# A minibinder against vacuolar protein-sorting protein 36

The binder covers a surface of Bacillus vacuolar protein-sorting protein 36 where a helix lies next to strand residues and loops. Leucines, aromatic rings and a cysteine make up the nonpolar part, while the helix also presents arginine and lysine side chains. The starting design, 76 residues long, meets this surface with its helices 1 and 4.

Target sequence: MGVAWQYFRQYEIVKHEENGFDYMIRYLDGDKLLLTYLTSGNITGVFSSFNIDIPMYCEFDPPNSGVLELVSPIKIIKVCENVIKILKEETNPEFTDSSNEEKWRLWSPDDLSNYKCDTIEDLNNRFIRQLICIQKLSRQGFYFVKNID

Starting binder: QTLNINDSAFFKAFRKFAEKNNPDLADVLAELEEKLGDTPTVDEIRAFLQERVEQGSEAADLFLDLFELFVDEELQ

Here is the predicted structure of the unmutated complex.
Amino acid sequence: MGVAWQYFRQYEIVKHEENGFDYMIRYLDGDKLLLTYLTSGNITGVFSSFNIDIPMYCEFDPPNSGVLELVSPIKIIKVCENVIKILKEETNPEFTDSSNEEKWRLWSPDDLSNYKCDTIEDLNNRFIRQLICIQKLSRQGFYFVKNID
Amino acid sequence: QTLNINDSAFFKAFRKFAEKNNPDLADVLAELEEKLGDTPTVDEIRAFLQERVEQGSEAADLFLDLFELFVDEELQ
């Protein structure tokens, strides 16, 4: 069980009468299966380092505030562009966590085994492909949320 | 490696995405199904899509990137 990115462009707000929330979201045109990737935690961490917090939403556990704040696809596109450029220049870059200013490296020694990659370069190339797919979907106007899988 | 397009979770999701969002993408998928049948290999899919990318198909380009992501994550 983990956190997956759910993409969608069309959705409706459905009233959830049993728990009193007005904001149960039903995705009309999205699916996380097109983005079947194992590095979603690393992608989330990178976006957070650029001050982009992809909202957490579970279809059966709506946000506490009752307001869904979606991240603009334009912001997603820009982060993808920046990170892809960094990864093409450096295979294991260091990022700074925006919340506490602590530095962290994208890849740990365990990641090669965990993702069955022979080299950090191969792992980077897979990560870049994931970012390209996210960027292309964002150019189509899709939003993203994090969902518990 | 051989895939059954009718039984693949990726192709089921991709078909739904294409039909709702991108007529050009749905057309490429329909042509793939017509020319390669129900059980193409990964390499046959790559070759089909790559040829259309070289011809300037933006739809095939997106299809290929999503397909390669699936290959990277599920078939490796």

All structures and binding effects here are computed, and experiments would be needed to confirm them. Each round makes one or more replacements in the parent, the best design up to that point.

## Contacts along helices 1 and 4

Round 1 makes E73N in helix 4, where the glutamate lies against target Y37 and hydrogen bonds to Q130. The design ranks about level with the parent, which is kept. The shorter asparagine only grazes target Y37, L38, R126 and Q130, suggesting that the lost hydrogen bond contributes little here.

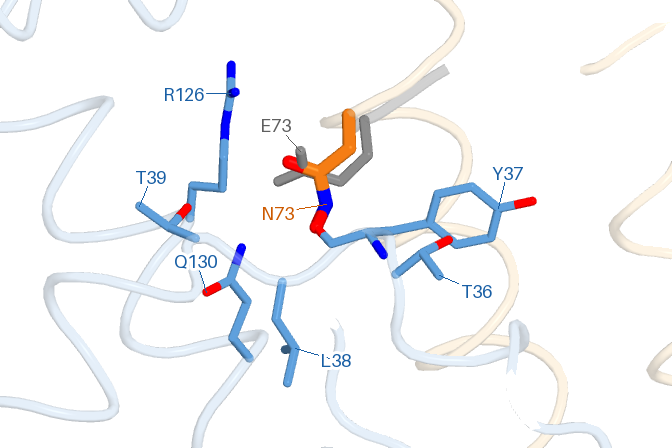
E73N near target Y37, L38, R126 and Q130, with the old side chain in gray, the new one in orange and target residues in blue. Here and below, any dashes link polar atoms that lie close in one sampled model; the text follows the consensus of the predictions, so the two can differ.

Round 2 tries F17Y+K20Y in helix 1. Binder F17 sits among target Y7, L34, L137 and F142, while K20 touches D29 and hydrogen bonds to the backbone of L28. The modelled interface deteriorates, and both replacements are dropped. Y17 contacts target L33 and F142, and Y20 lies along D29, G30 and D31. A hydroxyl in nonpolar surroundings or the missing backbone bond could be responsible.

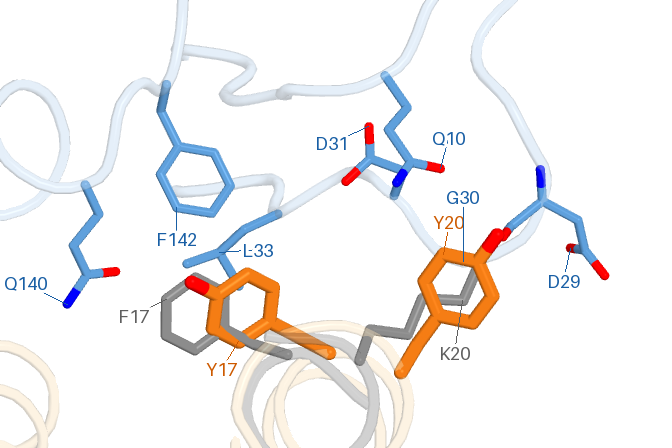
F17Y+K20Y with target D29, G30, D31, L33 and F142.

Round 3 is L66I, at a helix 4 leucine that rests against target C133. The variant is inferior by the score and is set aside. Isoleucine contacts target L35 instead, so its branch near the backbone may fit poorly among this parent's side chains.

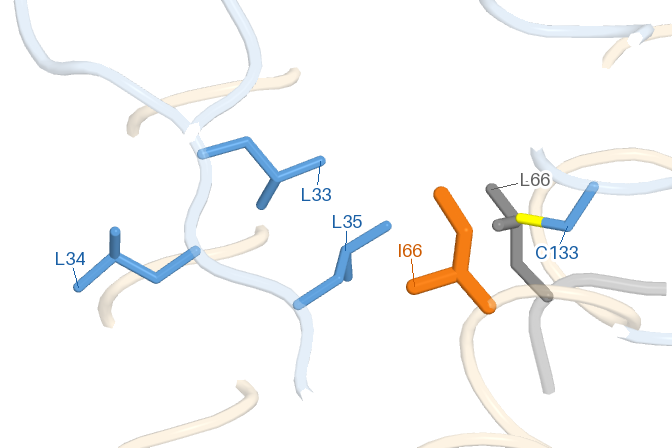
L66I with target L33, L34, L35 and C133.

## The polar rim and its neighbors

Round 4 combines N21H+D61Y. In helix 1, N21 hydrogen bonds to target R9 and touches F142; in helix 4, D61 forms a salt bridge with target K136. The variant ranks far worse and is discarded. It cannot be placed reliably on the target, so its contacts are unknown. Losing the charge pair and accommodating the rings are both possible costs.

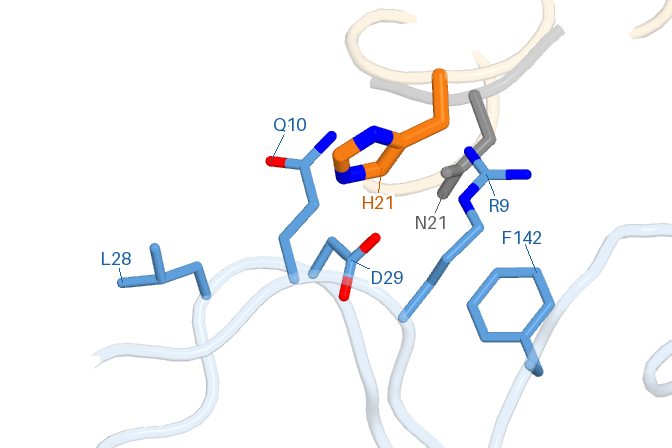
N21H laid onto the parent's pose, near target R9, D29 and F142.

Round 5 changes helix 4 with D65S+L69R+D72S+E74Y. D65 pairs with target K136, L69 contacts Y37, Q130 and C133, and D72 lies against R126 while pairing with R129. Binder E74 has no regular partner. The set is predicted to diminish binding sharply, so the parent stays. No dependable binding mode emerges, perhaps because acidic groups are removed and a positive charge is added opposite an already basic helix.

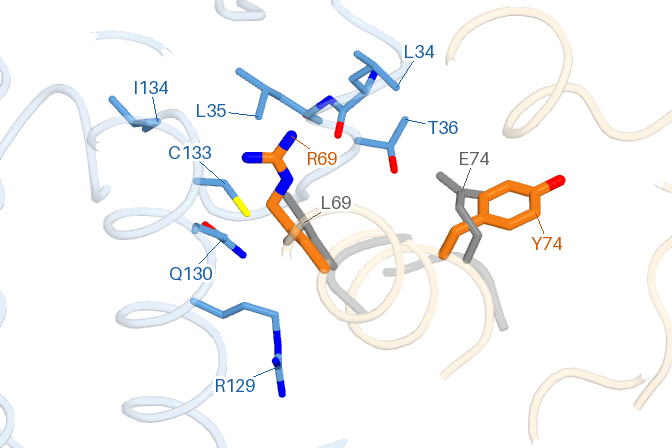
L69R and E74Y superimposed on the parent's pose, with target L35, T36, R129, Q130 and C133.

Round 6 introduces N21K+D61N+D72Q+E73W. The original residues bond to target R9, K136, R129 and Q130, respectively. The variant is far inferior by the score and goes no further. Its position on the target is uncertain. Neutral amides cannot form salt bridges, and a lysine could repel target R9, but no single replacement can be blamed.

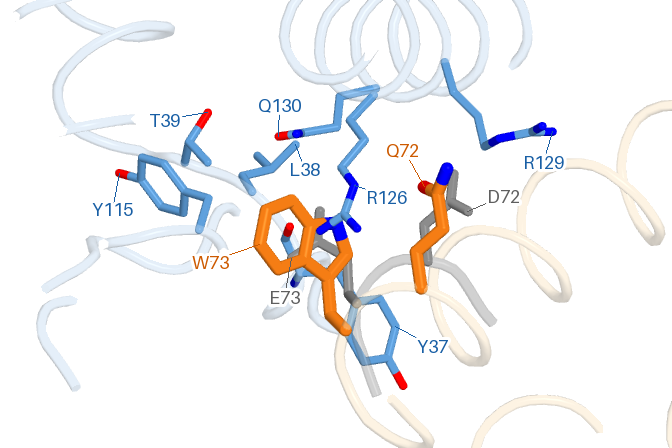
E73W and D72Q with target Y37, R126, R129 and Q130.

In round 7, K20D+L62A replaces the lysine that reaches target L28 and D29 and the helix 4 leucine that touches target K136. The modelled interaction gets much weaker, leaving the parent in place. Without a trustworthy model of the complex, the reason is conjecture: aspartate may repel target D29, and alanine offers less nonpolar surface.

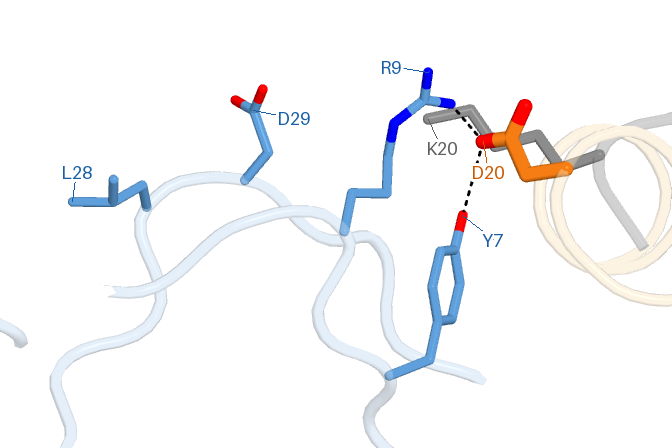
K20D with target Y7, R9, L28 and D29.

Round 8 makes D61K+E74L, changing a salt-bridge partner of target K136 and a glutamate with no consistent contact. This pair ranks far worse and is dropped, with no convincing placement on the target. Setting lysine opposite lysine is the likelier cause, although the effect of binder L74 is not tested separately.

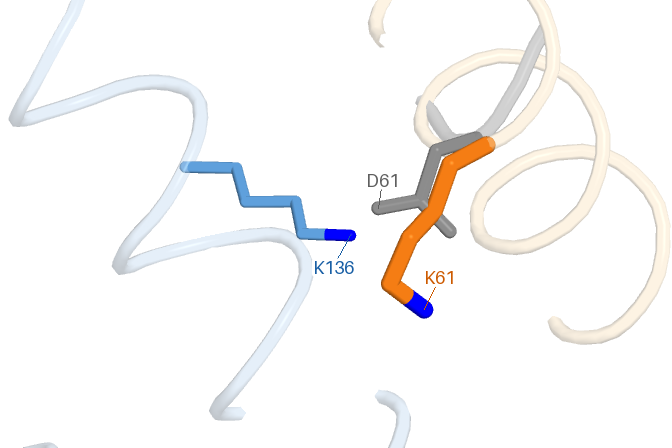
D61K laid onto the parent's pose, beside target K136.

Round 9 tests P23E in helix 2, where the proline has no lasting contact with the target. The ranking is essentially unchanged, and proline stays. Glutamate finds no partner either, as expected for a position outside the interface.

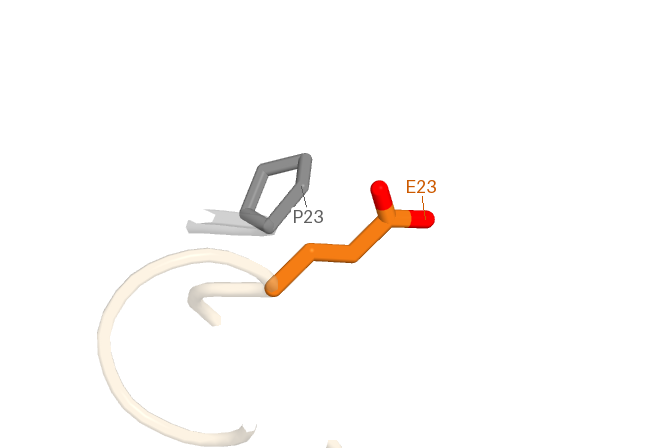
P23E, with no target residue close enough to be drawn.

## The face opposite target Y37, C133 and F142

Round 10 brings N21I+D65T+L69V+Q76M. N21 contacts target R9 and F142, D65 pairs with K136, and L69 spans Y37, Q130 and C133. The binder's terminal Q76 brushes target K116 and R126. The modelled interface improves, and this variant becomes the parent.

I21 keeps the contact with target F142 and bonds to R9 through its own backbone. T65 gives up the salt bridge but hydrogen bonds to target K136 and fits against I132, C133 and K136. V69 retains target Y37 and C133, while M76 has no steady partner. Binder L66 loses its contact with target C133, and binder E68 its contact with R129. Compact, branched side chains may sit more snugly against the target helix, though the credit belongs to the whole set.

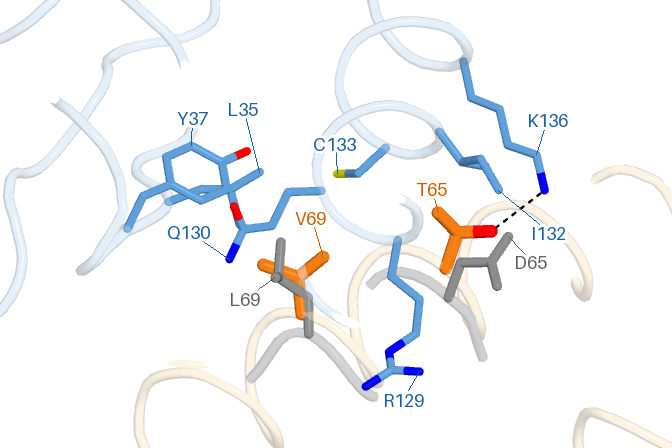
L69V and D65T with target Y37, I132, C133 and K136.

Round 11 makes N22S in the loop after helix 1, where asparagine only skims target Q140. The score hardly moves, and the replacement is not adopted. Serine makes no regular contact, so that light touch appears dispensable.

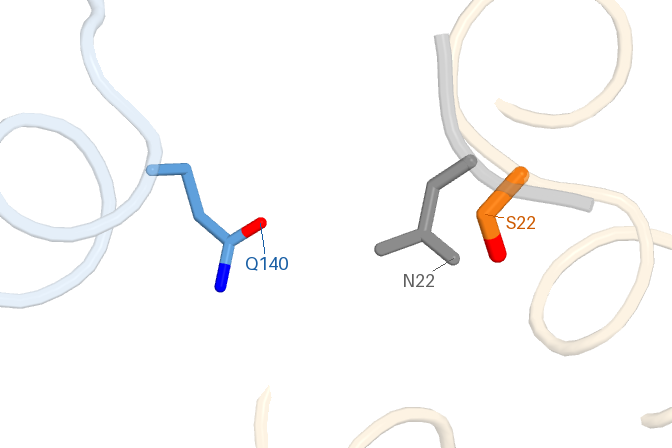
N22S near target Q140.

Round 12 pairs F17W+E73N. In this parent, F17 contacts target L33 and F142. E73 lies against target T36 and Y37, hydrogen bonds to Q130 and the L38 backbone, and forms a salt bridge with R126. The pair is predicted to boost binding and is carried forward.

W17 adds target L137 to its contacts, plausibly covering more of the nonpolar patch with its larger ring system. N73 hydrogen bonds to the backbone of target T36 and touches L38. E73N alone is neutral in round 1, which points toward the tryptophan, but the parent has since changed and either replacement could contribute.

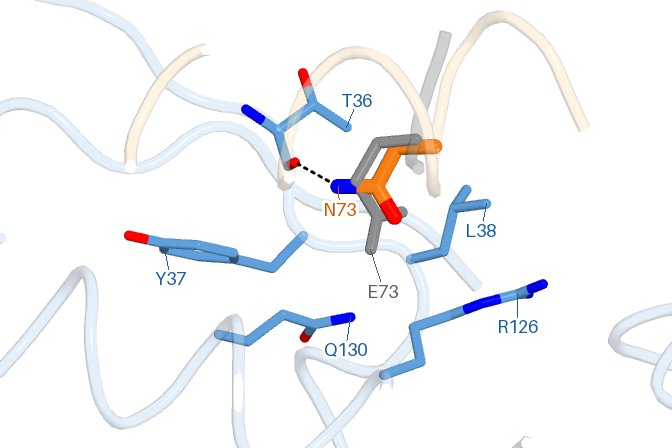
E73N with target T36, Y37, L38, R126 and Q130.

## Opposite target R126 and R129

Round 13 makes D72G, replacing the helix 4 aspartate that lies against target R126 and pairs with R129. The modelled interface deteriorates greatly, so aspartate is retained. Glycine bonds to target R126 through its backbone, while binder N73 gains a bond to the Y37 backbone and loses contact with L38. The new bonds apparently cannot make up for the salt bridge, and glycine may also loosen the helix.

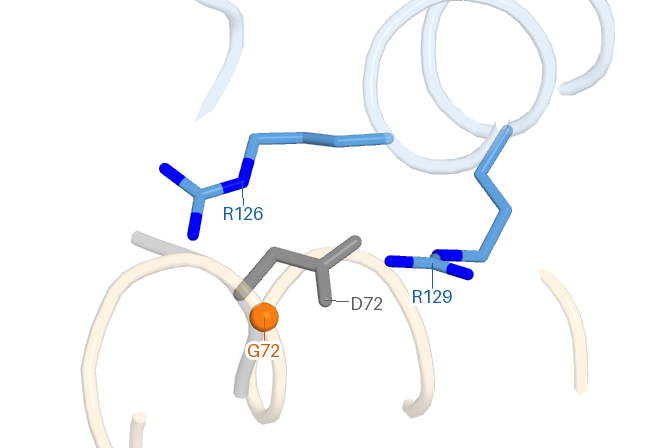
D72G with target R126 and R129.

Round 14 tries D72V at the same aspartate, again facing target R126 and R129. This variant ranks far worse and is also discarded. Valine has no stable contact, and the binder shifts: L66 leaves target L35, V69 leaves Y37, and N73 loses its bond to the T36 backbone. Together, these single replacements suggest that the negative charge helps anchor helix 4.

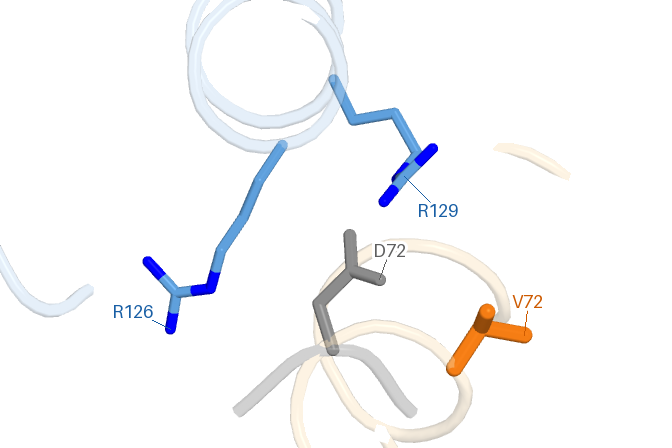
D72V with target R126 and R129.

## The middle of helix 4

Round 15 applies T65N+L66F+V69A+M76E. T65 contacts target I132, C133 and K136, L66 now rests against L35 and L137, V69 meets Y37 and C133, and M76 grazes R126. The modelled interaction gets far weaker, and the parent stands. The variant has no reliable placement. Phenylalanine may crowd the interface while asparagine and alanine give up nonpolar contact, but these effects cannot be separated.

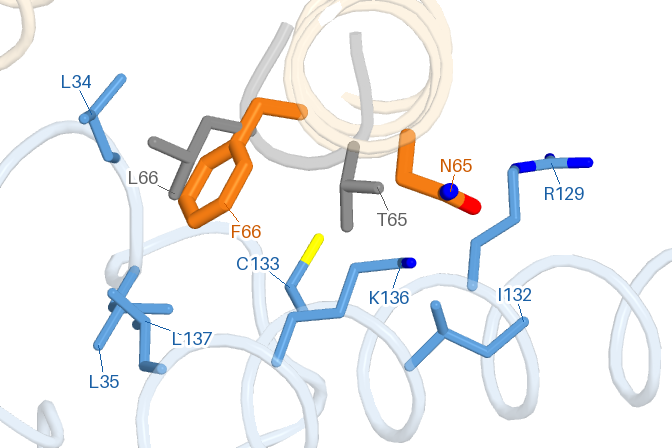
L66F and T65N with target L35, I132, C133, K136 and L137.

Round 16 makes K20R+D61E+L66M+E74Q. K20 lightly touches target D29 and G30, D61 pairs with K136, L66 contacts L35 and L137, and E74 brushes T36. The result is far inferior by the score, and none of these replacements is kept.

R20 touches target D29 and bonds to the L28 backbone, and E61 preserves the salt bridge. M66 makes only glancing contacts, and Q74 has no steady ones. Elsewhere, binder K16 gains a salt bridge with target D31 and binder V69 reaches Q130, but binder T65 loses its hydrogen bond to K136. These mixed changes do not readily explain so large a decline.

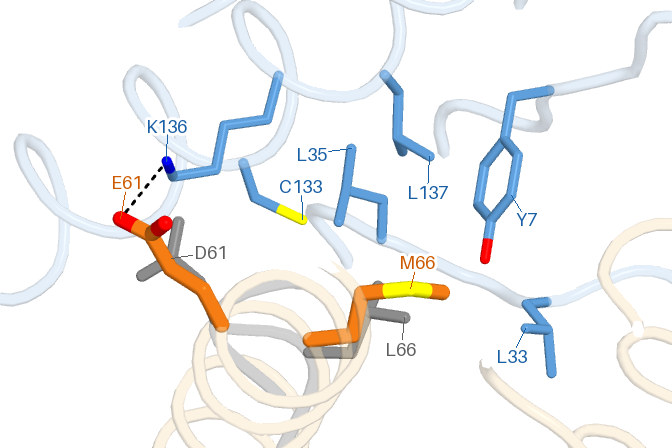
L66M and D61E with target L33, L35, C133, K136 and L137.

Round 17 returns to L66I, with the leucine lying against target L35 and L137. The modelled interface improves, and the variant becomes the parent. Isoleucine only lightly touches target L33, L35, C133 and L137, while binder M76 settles against R126. The contacts alone do not account for the gain. Since the same replacement ranks worse in round 3, its effect probably depends on the intervening changes, perhaps the nearby binder T65 and V69.

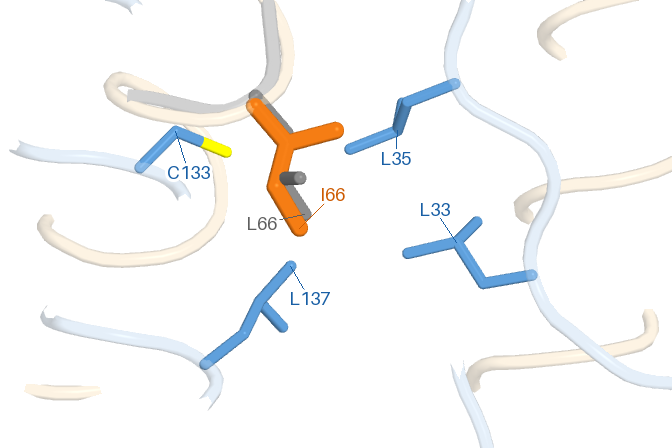
L66I with target L33, L35, C133 and L137.

## The assembled interface

The best design overall comes from round 17 and carries F17W+N21I+D65T+L66I+L69V+E73N+Q76M. It ranks far better than the start, and its interface is predicted with confidence.

Final binder: QTLNINDSAFFKAFRKWAEKINPDLADVLAELEEKLGDTPTVDEIRAFLQERVEQGSEAADLFLTIFEVFVDNELM

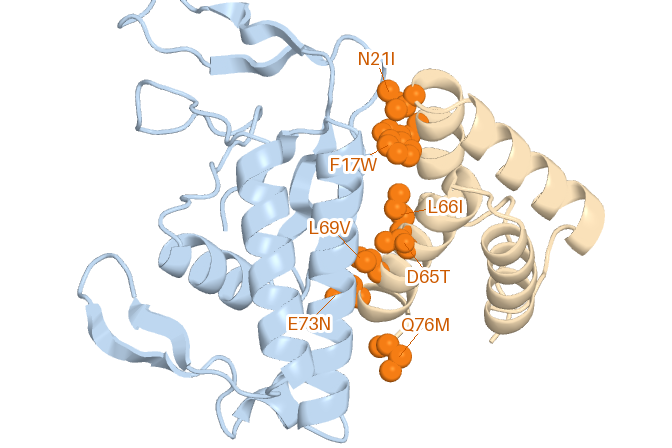
The final complex, with the target in pale blue, the binder in pale orange and side chains that differ from the start as orange spheres.

On helix 1, the predictions favor nonpolar side chains: a large aromatic at binder position 17 against target L33, L137 and F142, and isoleucine at 21 beside target D29 and F142. In the middle of helix 4 they favor compact, branched residues, with T65 against target I132, C133 and K136 and V69 against Y37 and C133. Support for these choices comes from combined replacements. Isoleucine at binder position 66 is favored only in the later setting.

Acidic residues flank this stretch. Binder D72, paired with target R129, has the clearest evidence. Binder D61 pairs with target K136, and every variant that changes it ranks far worse, though always with other replacements present. Near the binder's end, N73 hydrogen bonds to the backbone of target T36 and L38, E74 bonds to T36, and M76 lies against R126.

The predictions argue most directly against removing the charge at binder position 72. More tentatively, they disfavor positive charges facing the target's basic helix and phenylalanine or methionine at binder position 66. The replacements tried at binder positions 22 and 23 offer no predicted gain.